The target is a ribbon-helix-helix domain-containing protein from Pseudomonadota.

Target sequence: MCKLFIDADPALWQSATHSLRIDGMVTSVRLENYFWQILEEIAQRDGMNTAQMITRLYHESIAAGHDLGNFTSFLRVCALRYQALQLSGDIPTSLEVPIGSLDGEHLVCRQVPSRAKQVH

Starting nanobody (VHH), with residues numbered sequentially along the chain: EVQLVESGGGVVQPGGSLRLSCAASGFDFDDYDMYWYRQAAGIERELIASIGSYGFTRYVDSVKGRFTISRDNSENTMYLQMNSLRAEDTGLYYCAAADDSGTNIDAPLEFYWGQGTLVTVSS

The two are predicted to dock like this:
Amino acid sequence: MCKLFIDADPALWQSATHSLRIDGMVTSVRLENYFWQILEEIAQRDGMNTAQMITRLYHESIAAGHDLGNFTSFLRVCALRYQALQLSGDIPTSLEVPIGSLDGEHLVCRQVPSRAKQVH
Amino acid sequence: EVQLVESGGGVVQPGGSLRLSCAASGFDFDDYDMYWYRQAAGIERELIASIGSYGFTRYVDSVKGRFTISRDNSENTMYLQMNSLRAEDTGLYYCAAADDSGTNIDAPLEFYWGQGTLVTVSS
Repeated sequence: MCKLFIDADPALWQSATHSLRIDGMVTSVRLENYFWQILEEIAQRDGMNTAQMITRLYHESIAAGHDLGNFTSFLRVCALRYQALQLSGDIPTSLEVPIGSLDGEHLVCRQVPSRAKQVH
Repeated sequence: EVQLVESGGGVVQPGGSLRLSCAASGFDFDDYDMYWYRQAAGIERELIASIGSYGFTRYVDSVKGRFTISRDNSENTMYLQMNSLRAEDTGLYYCAAADDSGTNIDAPLEFYWGQGTLVTVSS
């Protein structure tokens, strides 16, 4: 187990901060580079840069009335859930398929999820 | 002043290889997503590969497994290694860059462009 994790590139867990200008206010997001790379992949599937995608998610979260005090945690969950949905086959691994073209009920990063019954 | 200067184009036989370079100046290279576009005669430029500021790489299906994009941030240079070249790879290859930190969601991404380097695959 040690070589699988220990030999990973240390840059992956270095943090980077993205500053977003939203409605005249600066909001900062600090995440590890590994999460930034996943968010970068998601953004590029839909023809956006990373900052644009995050800014869109921020606005959509406000419009849905959600508490933004946990926005960085929300983004980290989006990144992990994206990979989980790729693993389960709910998101195609082909990068040619935009996230915006998929069933919105199960999309983690496009909207704050409605309370739908979980499938077991 | 922002400058992107491509090099490494030329004439090559089918099955051959070329390595393109894009030297960048005038901006903080680390903060930019970098792109290779290709334009065949009479056709719009098409994205063929990209490498993000955080290292995410993307390829169109027609070049997957044959082309490899990379960047060297210490040299402010992006590369495209092109292997197993085909006649349909002939075209003008452009380096492009877009700021990964811009947050104006109502505006299209603003790209800086190089002048292009010509690749001709012909026997």

All structures and binding outcomes here are computed predictions, not laboratory measurements.

## Candidate 1: S50->M/G52->Y

Predicted binding after S50->M/G52->Y is reduced relative to the template, the best design so far, which here is the starting nanobody. In CDR2, binder S50 hydrogen-bonds to target Q44, and binder G52 grazes target E40 and Q44. The candidate has no reliable pose. The lost hydroxyl, the added bulk or both may be responsible, and neither edit is kept.

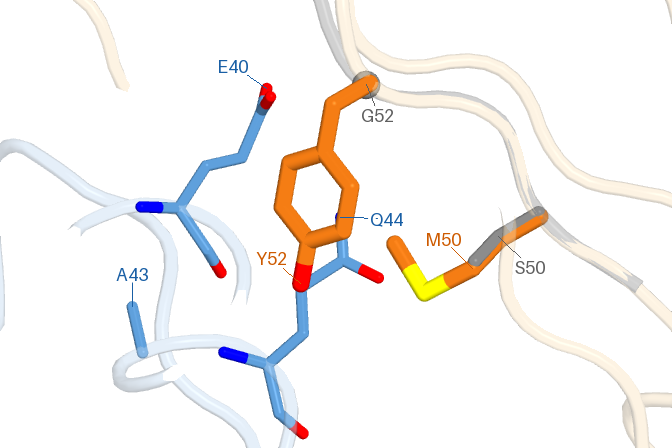
S50->M/G52->Y is overlaid on the template's pose near target E40, A43 and Q44, with old side chains gray, new ones orange and target residues blue. Each close-up shows one of several predicted models, with close polar atoms joined by dashes; the text follows the consensus of the predictions, so the two can differ.

## Candidate 2: Y54->K

With Y54->K, the modelled association with the target deteriorates. Binder Y54, in CDR2, rests against target H18, W36 and E40, hydrogen-bonds to H18, and uses its backbone to bond to target Q37 and E40. The lysine candidate cannot be placed with confidence. A flexible, charged chain is probably a poor substitute for the flat ring, and tyrosine stays.

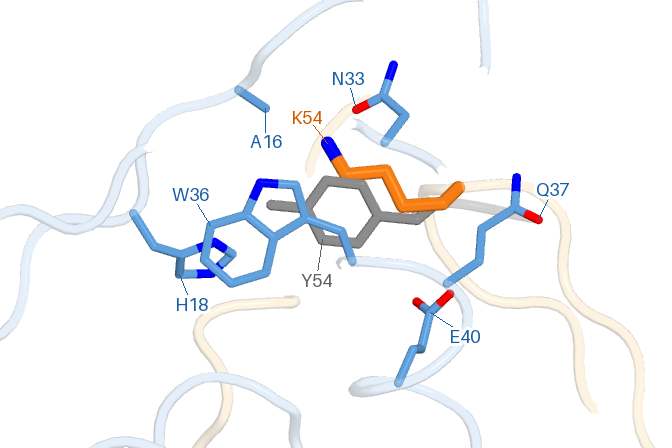
Y54->K is overlaid on the template's pose beside target H18, W36, Q37 and E40.

## Candidate 3: G102->D

The G102->D candidate is predicted to bind more tightly than the template. This CDR3 position makes a backbone hydrogen bond to target N49 both before and after the edit. The gain appears nearby, where binder D100 now packs against target T50 and forms a backbone-to-backbone hydrogen bond with target A51. Replacing a flexible glycine may steady the loop. The edit is carried forward.

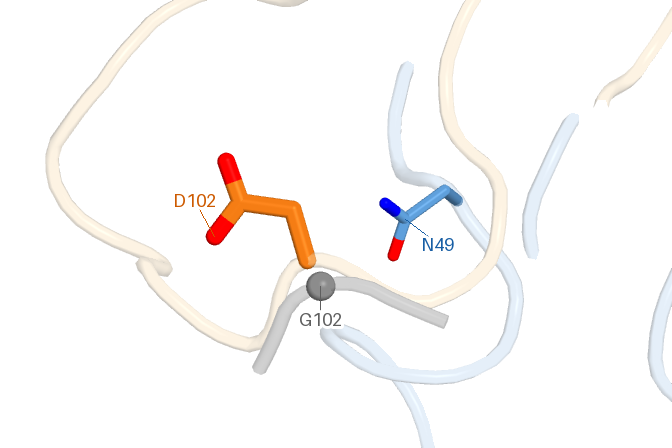
G102->D is shown with target N49.

## Candidate 4: S101->N

By the model's reckoning, S101->N gives about as good a binder as the template. In CDR3, serine only brushes target H18, N49 and A51, whereas the longer asparagine hydrogen-bonds to H18. Binder R58 also gains a bond to the backbone of target Q44, but binder D100 loses its hydrogen bond and packing with target T50. These changes plausibly cancel, and the template keeps serine.

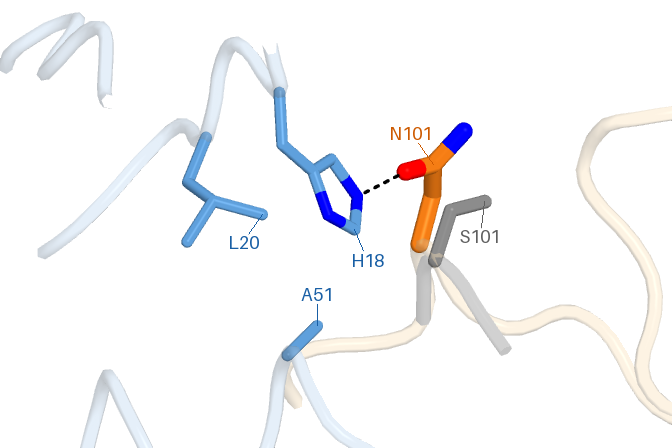
S101->N is shown with target H18, L20 and A51.

## Candidate 5: Y54->Q

Introducing Y54->Q brings a large decline in predicted binding. The template's tyrosine lies against target H18, W36, Q37 and E40, while no dependable pose emerges with glutamine. An amide can form hydrogen bonds but has no aromatic face, which suggests that polarity alone is insufficient here. The edit is dropped.

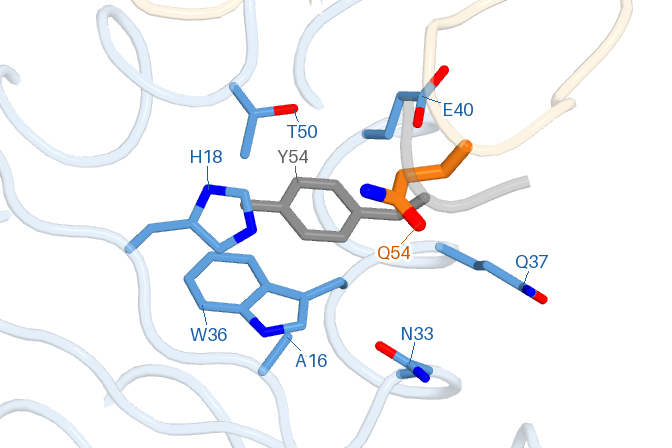
Y54->Q appears among target residues including H18, W36, Q37 and E40.

## Candidate 6: S53->E

The effect of S53->E is to lower predicted affinity. Binder S53, in CDR2, hydrogen-bonds to target E40 through both its backbone and its hydroxyl. The candidate's placement is uncertain, but glutamate would replace that small donor with a longer, negative side chain beside a target carboxylate. Repulsion and size may both contribute, and the template is unchanged.

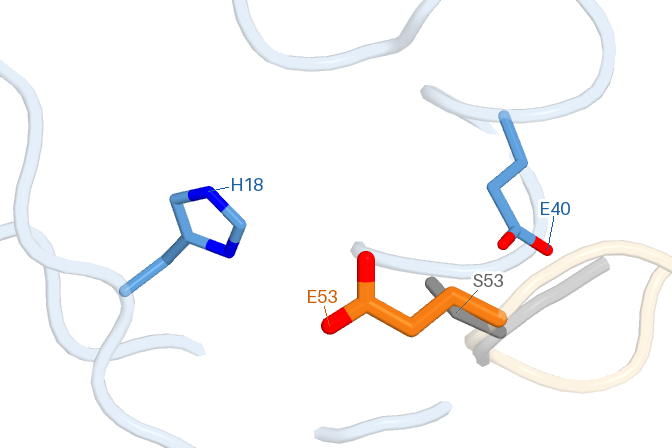
S53->E is shown with target H18 and E40.

## Candidate 7: F56->I

Computed binding after F56->I is greatly reduced. The ring of binder F56, in CDR2, spreads across target Q37, E40, E41, Q44 and L95, and its backbone bonds to E40. With isoleucine, the model finds no convincing arrangement. Both residues are hydrophobic, so the breadth and flatness of the ring probably matter. Phenylalanine is retained.

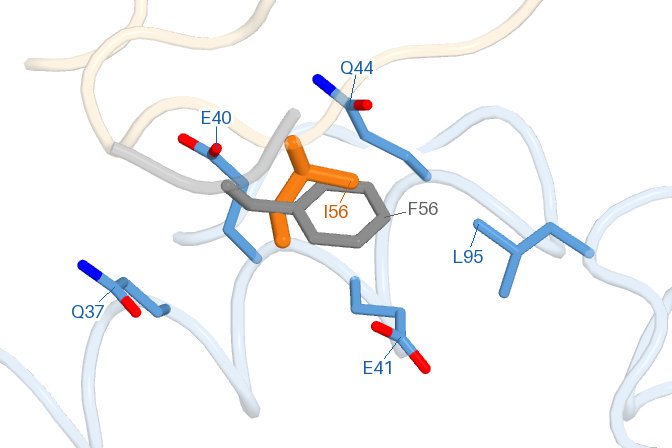
F56->I is shown against target Q37, E40, E41, Q44 and L95.

## Candidate 8: D99->S

With D99->S, the predicted association with the target improves. Either residue at this CDR3 position makes a backbone hydrogen bond to target N49, and the only other change is that binder D100 stops packing against target T50. The contacts do not explain the gain. S99 joins D102 in the template.

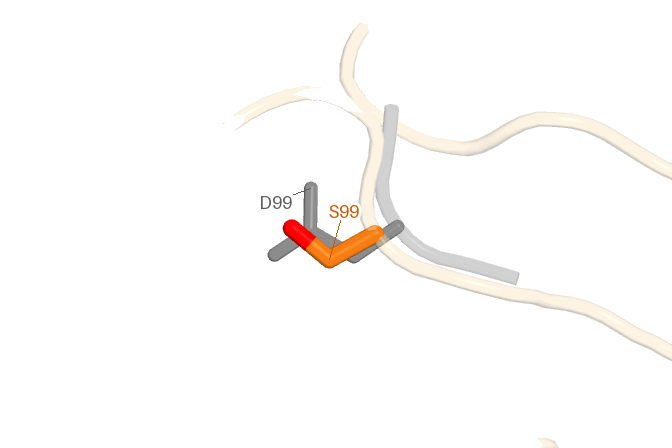
D99->S is shown with no target residue near enough to draw.

## Candidate 9: G52->H

The G52->H candidate is expected to bind far more loosely than the template. Binder G52 makes only glancing contact with target E40 and Q44, and histidine leaves the complex without a trustworthy pose. There may simply be no room for a ring here, a reading that also fits the tyrosine in candidate 1. Glycine stays.

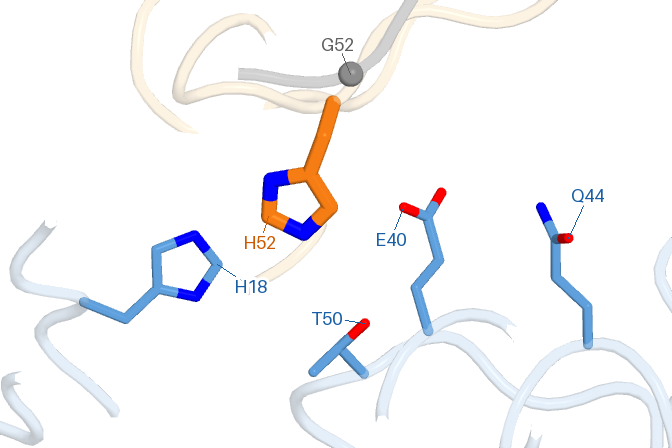
G52->H is shown near target H18, E40, Q44 and T50.

## Candidate 10: D100->H

By the model's estimate, D100->H gives a weaker binder than the template. In this template, binder D100 lightly contacts target H18, N49, T50 and A51. Histidine packs against target E40 and T50 and makes a backbone bond to target N49, but binder S53 loses its side-chain bond to target E40. The larger residue may disturb the local fit despite its added contacts, and it is not adopted.

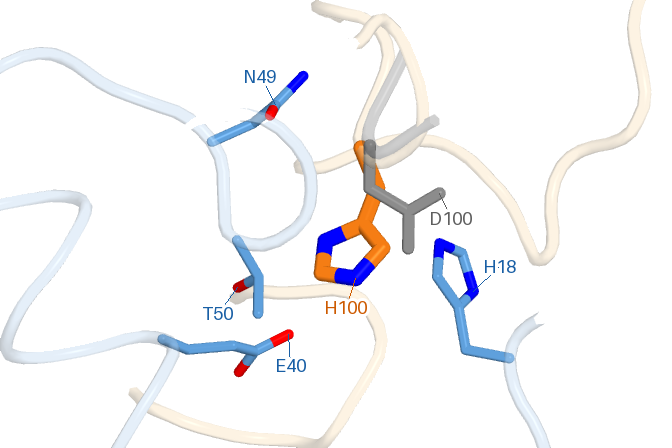
D100->H is shown with target H18, E40, N49 and T50.

## Candidate 11: Y54->V

Introducing Y54->V produces a steep decline in modelled binding. Binder Y54 here packs with target A16, W36 and E40 and hydrogen-bonds to target H18. The valine candidate has no well-defined pose. Its short, branched side chain probably cannot span the surface that the ring covers, so the template keeps tyrosine.

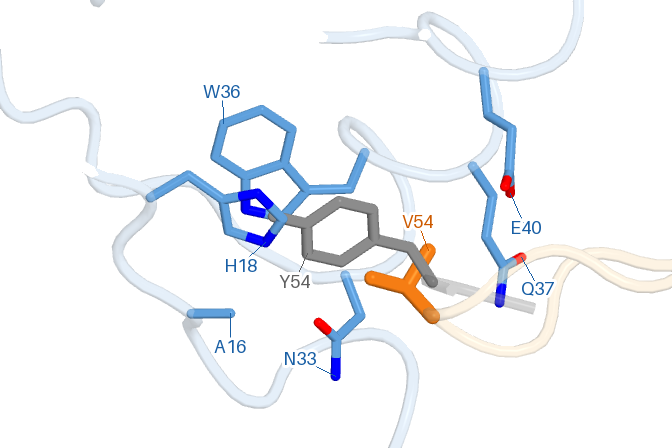
Y54->V appears among target residues including A16, H18, W36 and E40.

## Candidate 12: D33->E

The D33->E edit sharply lowers predicted affinity. Binder D33, in CDR1, already holds a negative charge close to target E40. Glutamate may carry that charge closer still, although the candidate's pose is too uncertain to confirm this. The edit is set aside.

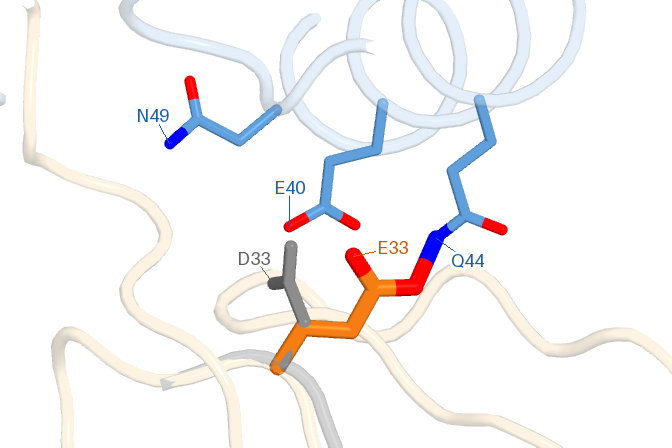
D33->E is shown with target E40, Q44 and N49.

## Candidate 13: S53->D

Predicted binding after S53->D is reduced. The binder's backbone bond to target E40 survives, but the hydroxyl's bond gives way to a carboxylate close to that same acidic residue. Together with S53->E, this suggests that negative charge is unwelcome at this position. The template stands.

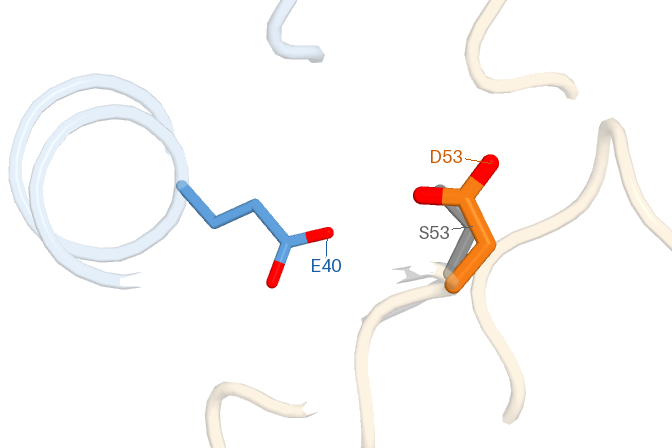
S53->D is shown beside target E40.

## Candidate 14: D33->I/S53->V

With D33->I/S53->V, the computed association with the target improves greatly. Binder I33 removes a negative charge near target E40 and packs against target N49. Binder V53 gives up the hydroxyl bond to target E40 but keeps the backbone bond, and binder D100 regains its packing with target T50. Less repulsion and a closer nonpolar fit are plausible causes, though neither edit is tested alone. Both enter the template.

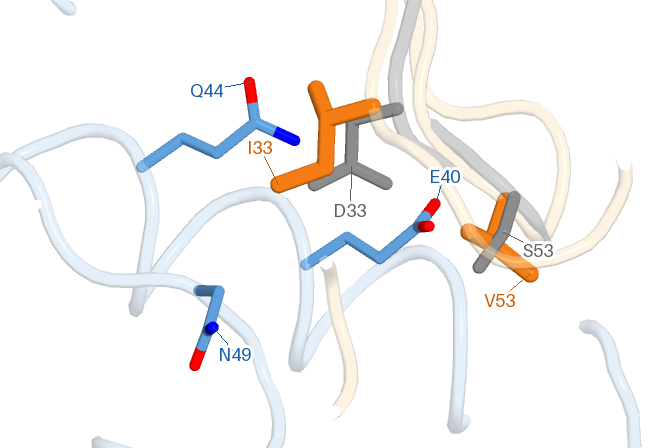
D33->I/S53->V is shown with target E40, Q44 and N49.

## Candidate 15: Y54->F/D100->N

The Y54->F/D100->N candidate is predicted to bind roughly on par with the template. Binder F54 packs against target H18 instead of hydrogen-bonding to it, and preserves tyrosine's other packing and backbone bonds. Binder N100 retains aspartate's hydrogen bonds to target H18 and T50 and removes a charge near target E40, but loses packing with H18 and T50 and the backbone bond to target A51. Both edits conserve shape and appear tolerated, although one could be offsetting the other. Neither is carried forward.

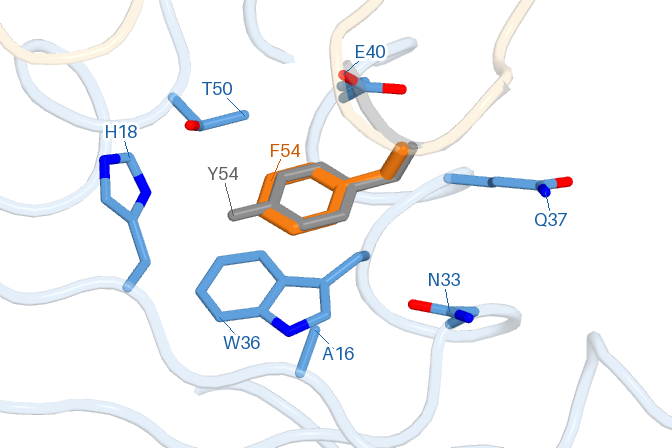
Y54->F appears among target residues including A16, H18, W36 and E40.

## Candidate 16: I33->S/V53->R

The model rates I33->S/V53->R a much weaker binder than the template. Binder S33 loses isoleucine's packing against target N49 and makes no consistent contact. Binder R53 keeps the backbone bond to target E40 and adds a hydrogen bond to target H18, yet forms no salt bridge with E40. Lost packing, arginine's bulk or both may outweigh the new bond. I33 and V53 remain in the template.

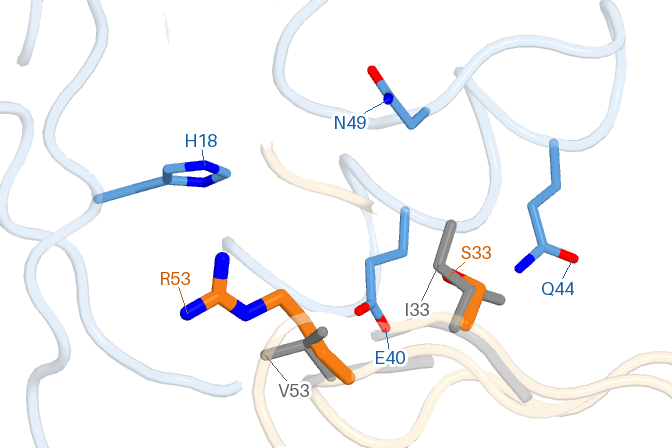
I33->S/V53->R is shown with target H18, E40, Q44 and N49.

## Candidate 17: D100->L

Introducing D100->L leads to a large drop in expected binding. In the current template, binder D100 hydrogen-bonds to both the side chain and backbone of target T50, while its own backbone bonds to target H18 and A51. The leucine candidate cannot be positioned reliably. Alongside the histidine and asparagine results, this suggests a site suited to a compact polar side chain. Aspartate stays.

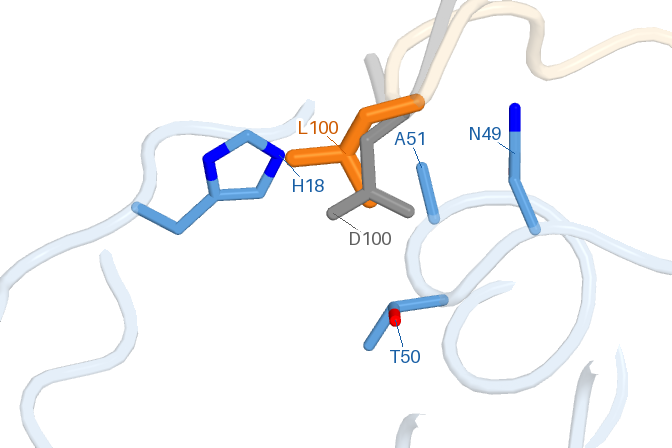
D100->L is shown with target H18, N49, T50 and A51.

## Candidate 18: Y54->M/F56->N

Together, Y54->M/F56->N lower predicted affinity by a wide margin. The two CDR2 rings cover a surface that includes target A16, W36, E40, Q44 and L95, and without them no credible pose is found. The share of each edit is unknown, but the result agrees with the losses seen when either ring alone gives way to a nonaromatic residue. Neither edit is kept.

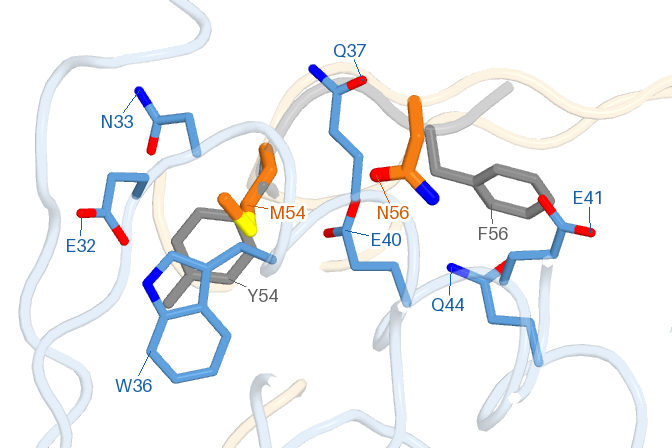
Y54->M/F56->N is overlaid on the template's pose near target W36, Q37, E40, E41 and Q44.

## The best design

The best design is candidate 14, which carries D33->I/S53->V/D99->S/G102->D relative to the starting nanobody. It is predicted to bind far better than the start, with moderate confidence in the modelled interface.

Final sequence: EVQLVESGGGVVQPGGSLRLSCAASGFDFDDYIMYWYRQAAGIERELIASIGVYGFTRYVDSVKGRFTISRDNSENTMYLQMNSLRAEDTGLYYCAAASDSDTNIDAPLEFYWGQGTLVTVSS

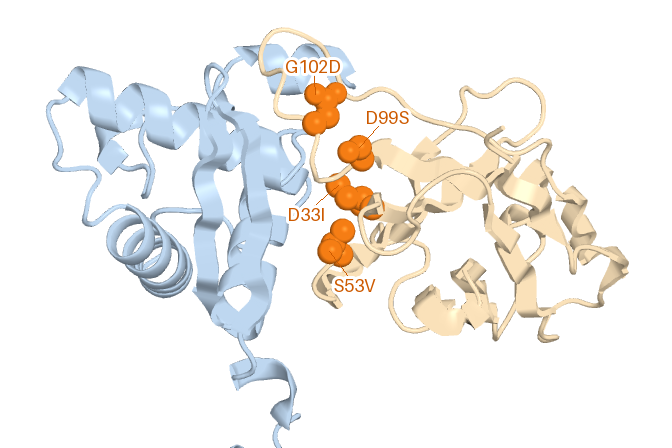
The whole final complex shows the target in pale blue and the binder in pale orange, with side chains that differ from the start as orange spheres.

## What the predictions favor

CDR2 carries the contact with the target helix bearing W36, Q37, E40, E41 and Q44. The predictions favor aromatic rings at binder positions 54 and 56, and at 54 the ring appears to matter more than the hydroxyl. They also favor glycine at binder position 52. Binder S50 hydrogen-bonds to target Q44, and binder R58 to the backbone of target Q44 and L95, though neither is varied alone.

Near target E40, the favored combination is binder I33 with V53, both uncharged and nonpolar. In CDR3, the predictions prefer serine at 99, aspartate at 102, and a compact polar residue at 100 that can hydrogen-bond to target T50. Binder T103, N104, I105, A107 and L109 extend the interface over target R21, N49, A51, Q52 and T55, but their preferences are untested.

The predictions disfavor acidic side chains at binder positions 33 and 53, a bulky ring at 52, histidine or leucine at 100, and the loss of either aromatic ring at 54 or 56.